A binder for this site on an RNA polymerase sigma-like factor has a mixed surface to satisfy. Aromatic and aliphatic side chains on the target's helices lie among amides and lysines, so covering the greasy parts risks burying polar groups that need partners.

The target sequence: MYTVMTKRRRSEHYVNNKEFLAAIVEYKRKVREAAEKEHPGITNSELKSWKSPNKPQITNYLGECFLKIATHLSYKPNFVNYMFKDDMICDGIENCVQYINNFDPEKSSNPFAYFTQIIHYAFLRRIQKEKKQLEIKTKIIERSGYSEVFSDDGMMAGTESDYNTIKDNINYRYNQ

The starting design, a helical minibinder of 64 residues: MTVHELFHKLNESKTIEEARYYIKQLYERIEVANLSEELRRQFRAMTAHNGEIVIRYLEEQEAQ

A model of the two together, with the target as the first chain:
Amino acid sequence: MYTVMTKRRRSEHYVNNKEFLAAIVEYKRKVREAAEKEHPGITNSELKSWKSPNKPQITNYLGECFLKIATHLSYKPNFVNYMFKDDMICDGIENCVQYINNFDPEKSSNPFAYFTQIIHYAFLRRIQKEKKQLEIKTKIIERSGYSEVFSDDGMMAGTESDYNTIKDNINYRYNQ
Amino acid sequence: MTVHELFHKLNESKTIEEARYYIKQLYERIEVANLSEELRRQFRAMTAHNGEIVIRYLEEQEAQ
Repeated sequence: MYTVMTKRRRSEHYVNNKEFLAAIVEYKRKVREAAEKEHPGITNSELKSWKSPNKPQITNYLGECFLKIATHLSYKPNFVNYMFKDDMICDGIENCVQYINNFDPEKSSNPFAYFTQIIHYAFLRRIQKEKKQLEIKTKIIERSGYSEVFSDDGMMAGTESDYNTIKDNINYRYNQ
Repeated sequence: MTVHELFHKLNESKTIEEARYYIKQLYERIEVANLSEELRRQFRAMTAHNGEIVIRYLEEQEAQ
């Protein structure tokens, strides 16, 4: 009995869905209340684009839920062992905070699935960003020709023929 | 429908049958979409993970 309940809870339900949903609904209510105080008669369309220092901060409980989801997702085999794991987790939480008001309790009562999707996308975007930055750095080093040979060629090649000869020999060795 | 739109449909599924339909659509779309093999692998993993979350949630709702 304990082992079955532990396995089920460990695999799927480290965030209580009912409690999580209730906390989201309460947060959205506070956001609407603050927005209406600042702009009486604000429409739902205007509320979605509302930005203000008076916007309620995410609650500690909601932040903990986002952190738990992001941390658990970071242990999946396709995400484990990245040196920028902490950046991935922070990106995931930041996106959850950014998009929390887009969650619609009328369309879904499963916020766990919604925020898992958001965090998943944040992880993928971070991974692609880091790979692109590494690829760019690698191409810059190879193209810039900071090799000692070019520097030596430039200083030793007081004539054009010596420079071209040395350059061709190097390219021949590396391109074979 | 895009892979992104299909994930939203999966998350909003009200029945296990609906969720299974969108999981199938996701796998099919991922194989034909213009994606790198790395992204294709990642979206397959995401489909399996989010699919499991939705299916288990709906199973719990039916058991009540």

Every structure and binding change here is a computed prediction, not an observation. Each mutant is made from, and compared with, the best design so far, called the parent sequence. Target residues are marked as such; all others are the binder's.

Problem: Phe43 rests on target Tyr121 and Leu124, and Asn50 hydrogen-bonds to the backbone of target Ala113. Is binding better after Phe43Tyr + Asn50Lys, or not?

Solution: It is predicted to be far worse, with no reliable bound arrangement. Burying a new hydroxyl or charge may cost too much.

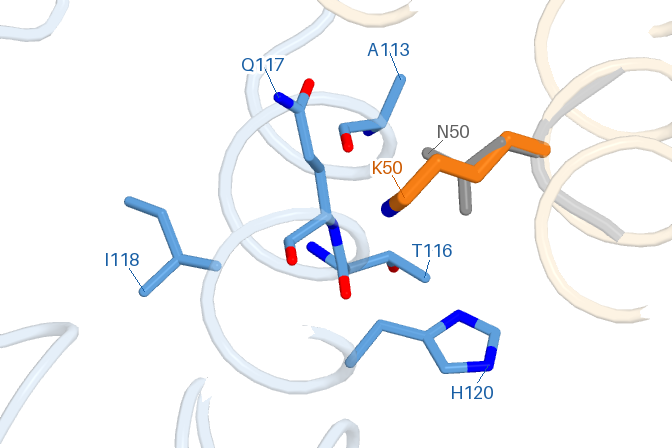
Asn50Lys, with the old side chain gray, the new one orange, and target residues including Ala113, Thr116 and Gln117 blue. Dashes in these pictures mark polar contacts in a single prediction; the discussion ignores those that don't recur across predictions.

Problem: Glu12 touches target Lys107, and Met46 lies across target Gln117, His120 and Tyr121. What does Glu12Lys + Met46Thr do to the interaction?

Solution: It loosens the predicted interaction greatly, leaving the binder's placement uncertain. Threonine probably lacks methionine's reach, and the new lysine may repel target Lys107.

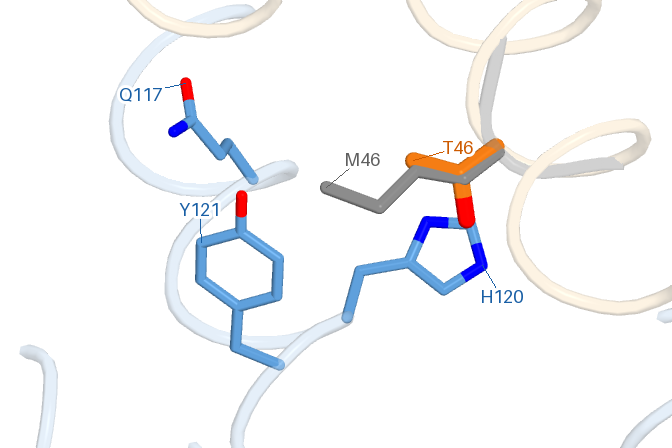
Met46Thr beside target Gln117, His120 and Tyr121.

Problem: Asn11 touches target Ala113 and hydrogen-bonds to target Ser108 and Gln117, while Gln42 bonds to target Asn78 and touches target Leu124. Does Asn11Pro + Gln42Asn affect binding?

Solution: It seems to: modelled binding weakens sharply, and no trustworthy complex emerges. Proline may disrupt the first helix, and the shorter amide may miss its partner.

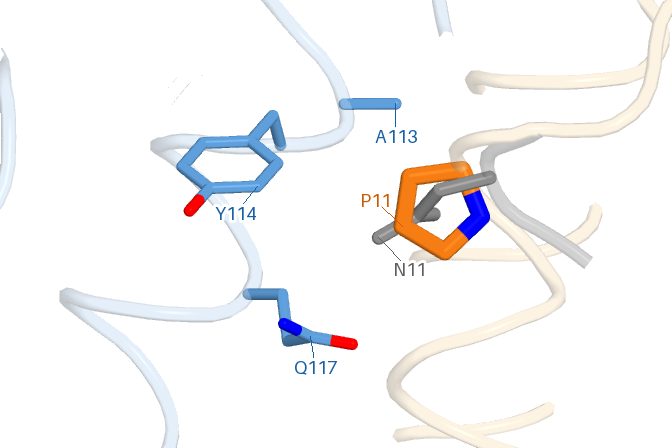
Asn11Pro near target Ala113, Tyr114 and Gln117.

Problem: Ile53 sits against target Phe112, Ala113 and Thr116. Tyr57 covers target Ser109 and Asn110, hydrogen-bonding to the serine. Would Ile53Gln + Tyr57Thr compromise the binder's hold?

Solution: Yes, severely, says the prediction, which settles on no clear pose. Trading a hydrocarbon and a ring for polar side chains plausibly strips away packing.

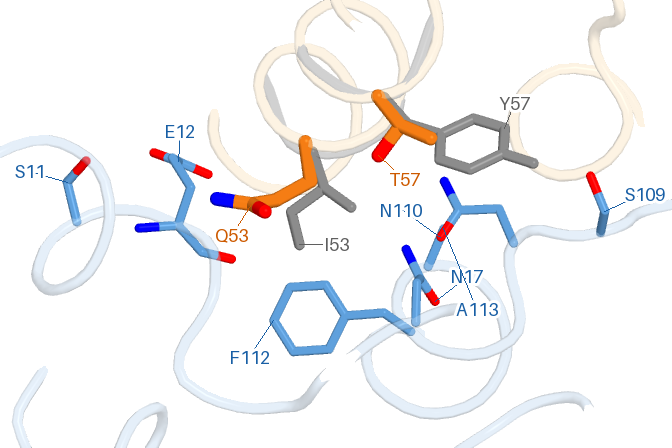
Ile53Gln + Tyr57Thr with target Ser109, Asn110, Phe112 and Ala113.

Problem: Asn11 hydrogen-bonds to target Ser108 and Gln117, and Glu38 forms a salt bridge with target Lys131. Is binding better after Asn11Tyr + Glu38Lys?

Solution: No, it is computed to be much worse, without a dependable pose. Tyrosine may crowd its site, while lysine would turn an attraction into a repulsion.

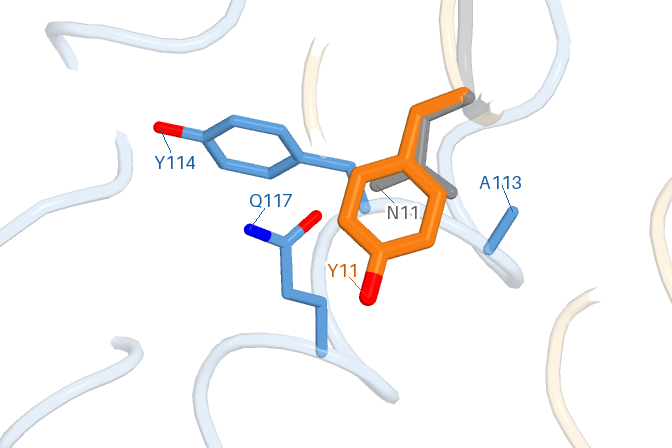
Asn11Tyr facing target Ala113, Tyr114 and Gln117.

Problem: Phe7 leans on target Gln117, and Glu38 pairs with target Lys131. What does Phe7Val + Glu38Gly do to the interaction?

Solution: The modelled interaction becomes far looser, and its geometry unclear. Valine offers less surface, and glycine both forfeits the salt bridge and may destabilize the third helix.

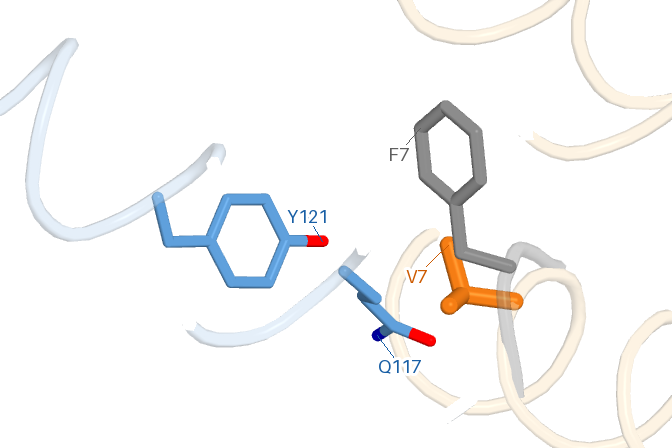
Phe7Val opposite target Gln117 and Tyr121.

Problem: Asn50 bonds to the backbone of target Ala113, while Glu60 only grazes target His13. Does Asn50Trp + Glu60Val affect binding?

Solution: Apparently so: predicted binding falls steeply, and the binder cannot be placed reliably. Tryptophan may be too bulky here, though the valine could contribute.

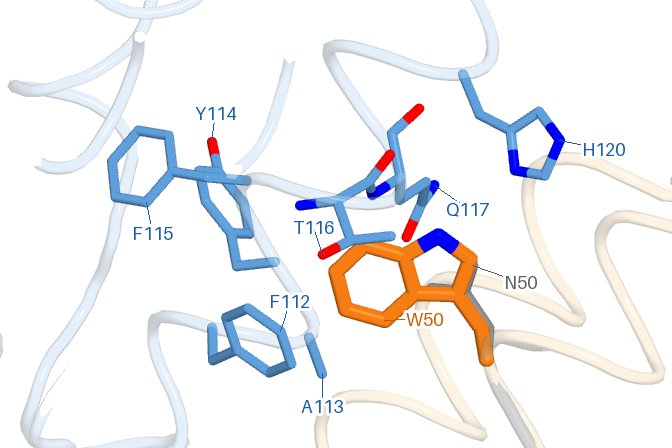
Asn50Trp among target Ala113, Thr116, Gln117 and His120.

Problem: Tyr57 lies on target loop residues Ser109 and Asn110, and Glu60 hardly reaches target His13. Would Tyr57Trp + Glu60Tyr compromise the hold?

Solution: Yes, the expected hold is weaker. The binder adopts a different pose, with Trp57 on target Leu124 and Gln128, and Tyr60 on target Asn78 and Leu124. The new rings may favor another patch at the expense of the original fit.

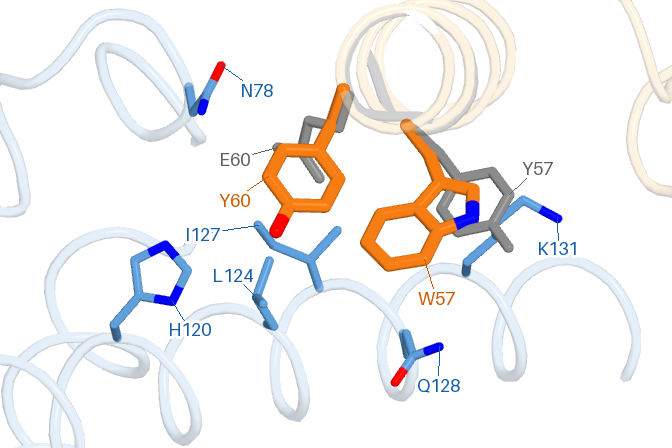
Tyr57Trp + Glu60Tyr with target Asn78, Leu124 and Gln128.

Problem: His49 touches target Lys76, and Tyr57 hydrogen-bonds to target Ser109. Is binding better after His49Asp + Tyr57Phe, or not?

Solution: Better, yes, by prediction, and this mutant becomes the parent sequence. Asp49 makes a salt bridge with target Lys76 and a hydrogen bond to target His120. Phe57 gives up the hydrogen bonds but stays on target Ser109 and Asn110 and reaches target Asn17. The binder shifts and sheds some packing elsewhere. The new charge pair may outweigh those losses, although neither edit is tested alone.

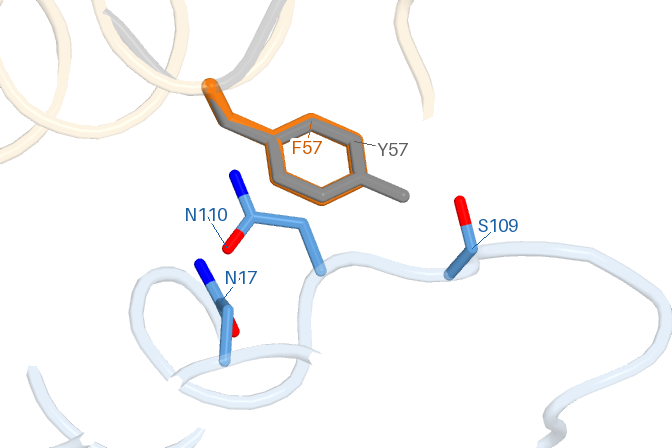
Tyr57Phe beside target Asn17, Ser109 and Asn110.

Problem: Phe7 contacts target Gln117, while Gln42 bonds to target Asn78 and touches target Leu124. What does Phe7Met + Gln42Leu do to the interaction?

Solution: It loosens the computed interaction. Leu42 meets target Phe79 and Leu124, but Met7 only brushes target Gln117 and Tyr121. As the binder shifts, Glu38 and Arg41 gain hydrogen bonds, while Asn11 loses target Ser108 and Glu12 loses target Lys107. The losses may outweigh the gains.

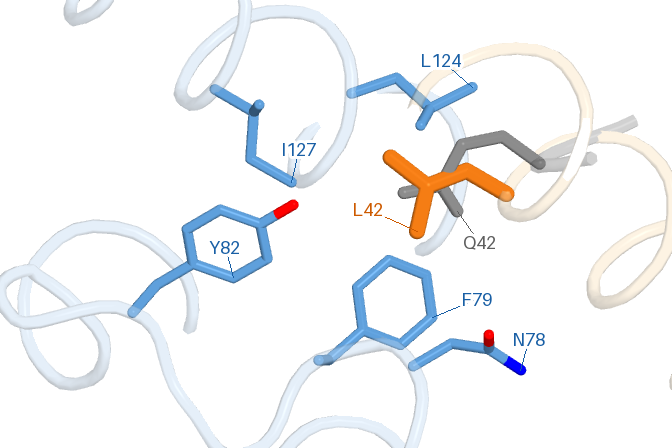
Gln42Leu amid target Asn78, Phe79 and Leu124.

Problem: Leu39 has no steady target partner, and Asn50 bonds to the backbone of target Ala113. Does Leu39Glu + Asn50Met affect binding?

Solution: It seems to: predicted binding improves, and both edits join the parent sequence. Met50 nestles against target Ala113, Thr116 and Gln117, and Glu39 touches target Phe150. A shift restores packing by His4 and Met46, though Asn11 loses target Ser108 and Phe57 loses target Asn17. Flexible, nonpolar methionine plausibly suits this helix face, but Glu39 may share the credit.

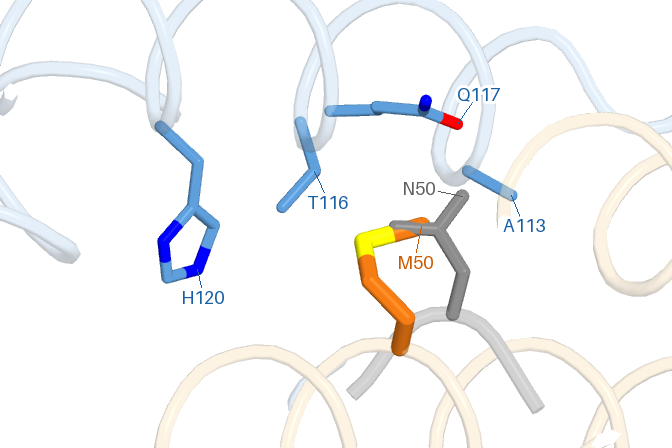
Asn50Met against target Ala113, Thr116 and Gln117.

Problem: His8 touches target Tyr163, and Met50 covers target Ala113, Thr116 and Gln117. Would His8Asn + Met50Phe compromise the hold?

Solution: Yes, the modelled hold is far weaker. Asn8 bonds to target Gln117, but Phe50 misses target Thr116, and His4 comes off target Tyr121 as the binder moves. A rigid ring may fit poorly where methionine can bend.

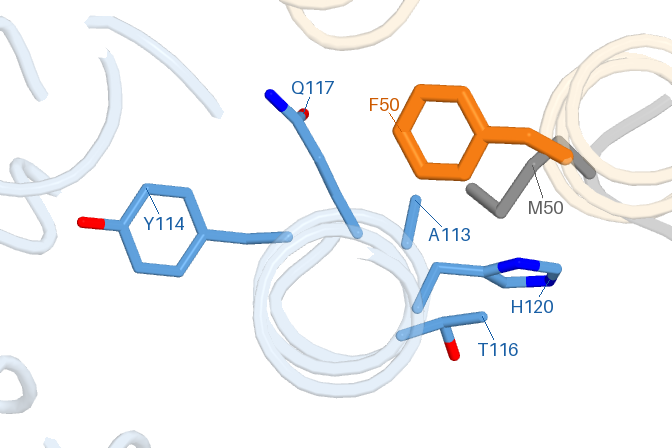
Met50Phe near target Ala113, Thr116 and Gln117.

Problem: Phe7 now only skims target Gln117 and Tyr121, while Gln42 bonds to target Asn78 and touches target Leu124. Is binding better after Phe7Met + Gln42Leu on this parent sequence?

Solution: Yes, it is predicted to be better, and both edits are carried forward. Met7 remains marginal, but Leu42 contacts target Asn78, Phe79, Leu124 and Ile127. With a shift in pose, Arg41 hydrogen-bonds to target Asn78 and Glu38 to target Tyr82. The same pair lost before Glu39 and Met50 were present, so context matters: those residues may seat the binder so that leucine fills the greasy patch more fully.

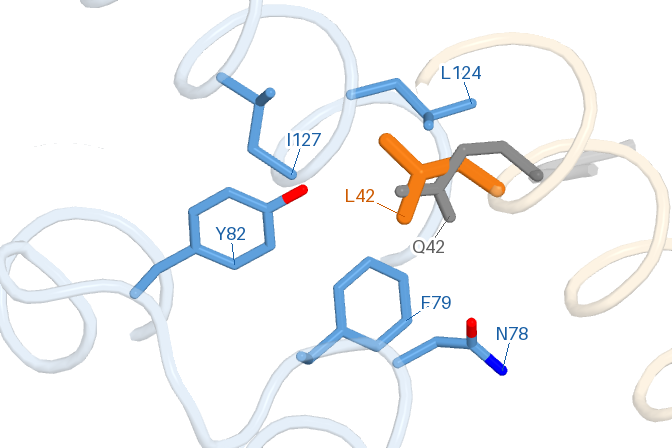
Gln42Leu with target Asn78, Phe79, Leu124 and Ile127.

Problem: His4 touches and hydrogen-bonds to target Tyr121, and Glu38 bonds to target Tyr82. What does His4Arg + Glu38Arg do to the interaction?

Solution: It loosens the predicted interaction. Both hydrogen bonds go, along with some made by Asn11 and Arg41, although Arg38 finds target Asn171. Arg4 lies near target Arg125 and Arg38 near target Lys131, suggesting charge repulsion.

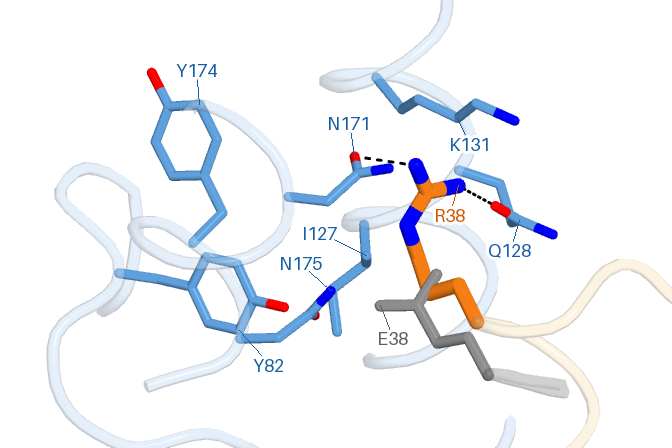
Glu38Arg near target Tyr82, Lys131 and Asn171.

Problem: Met7 lightly brushes target Gln117 and Tyr121, and Gln61 just reaches target Ser109. Does Met7Phe + Gln61Glu affect binding?

Solution: It seems to: computed binding weakens greatly. Both new residues make the same faint contacts as the old ones, so the contacts do not explain the loss.

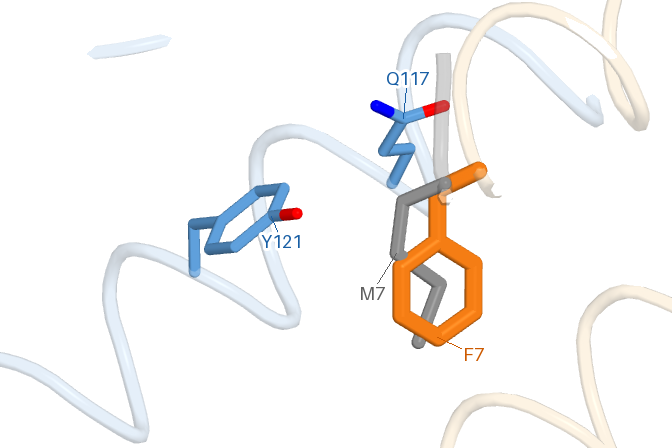
Met7Phe opposite target Gln117 and Tyr121.

Problem: Met50 rests on target Ala113, Thr116 and Gln117, and Phe57 on target Ser109 and Asn110. Would Met50Gln + Phe57Tyr compromise the hold?

Solution: Yes, a large loss is predicted. Gln50 hydrogen-bonds to target Ala113, Gln117 and His120, and Tyr57 to target Ser109, while Asn11 loses its bond to target Ala113 and Met46 leaves target Gln117. The new bonds may not repay the cost of pulling polar groups out of water.

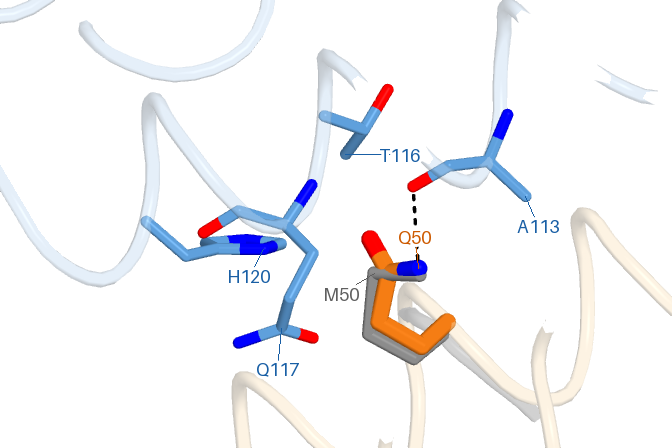
Met50Gln beside target Ala113, Gln117 and His120.

Problem: Ala45 touches target Asn78, and Met50 lies against target Ala113, Thr116 and Gln117. Is binding better after Ala45Tyr + Met50Asp, or not?

Solution: It is predicted to be far worse, with no credible placement. Tyrosine may crowd the target loop, and aspartate would put a charge where methionine packed.

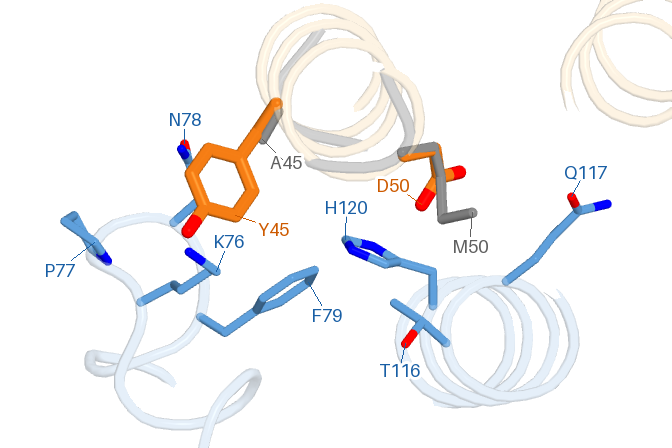
Ala45Tyr + Met50Asp with target Lys76, Asn78, Thr116 and Gln117.

The best design overall carries Phe7Met + Leu39Glu + Gln42Leu + His49Asp + Asn50Met + Tyr57Phe and is predicted to bind far better than the start.

Its sequence: MTVHELMHKLNESKTIEEARYYIKQLYERIEVANLSEEERRLFRAMTADMGEIVIRFLEEQEAQ

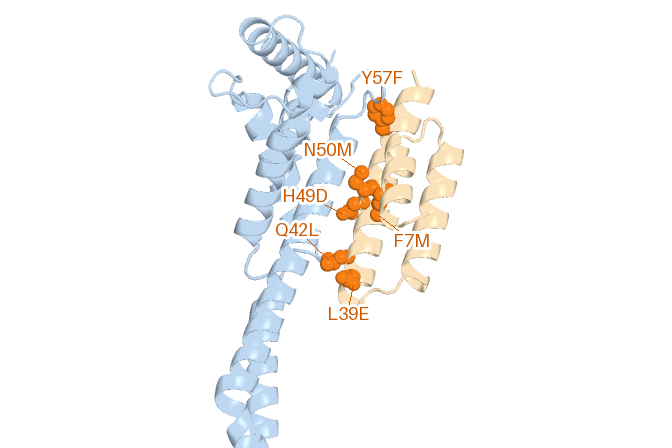
The whole final complex, target pale blue and binder pale orange, with side chains that differ from the start as orange spheres.

Because the edits come in pairs, preferences at single positions are inferences. The predictions favor a nonpolar stripe along the binder's third helix: Leu42 in the patch formed by target Phe79, Leu124 and Ile127; Phe43, Met46, Met50 and Ile53 along the target helix from Phe112 to Leu124; and Phe57 on target Ser109 and Asn110. Position 50 appears to want a flexible, nonpolar side chain.

Around that stripe, they favor matched polar partners: Asp49 for target Lys76 and His120, Glu38 and Arg41 for target Tyr82 and Asn78, and Glu39 for target Gln128. On the first helix, His4 bonds to target Tyr121, and His8 and Asn11 to target Gln117. Met7 is worth keeping, though its contacts do not show why.

The predictions argue against rings, charges or amides at position 50, positive charges facing target Lys107, Arg125 or Lys131, proline or glycine within the helices, and small or polar replacements at positions 46, 53 and 57.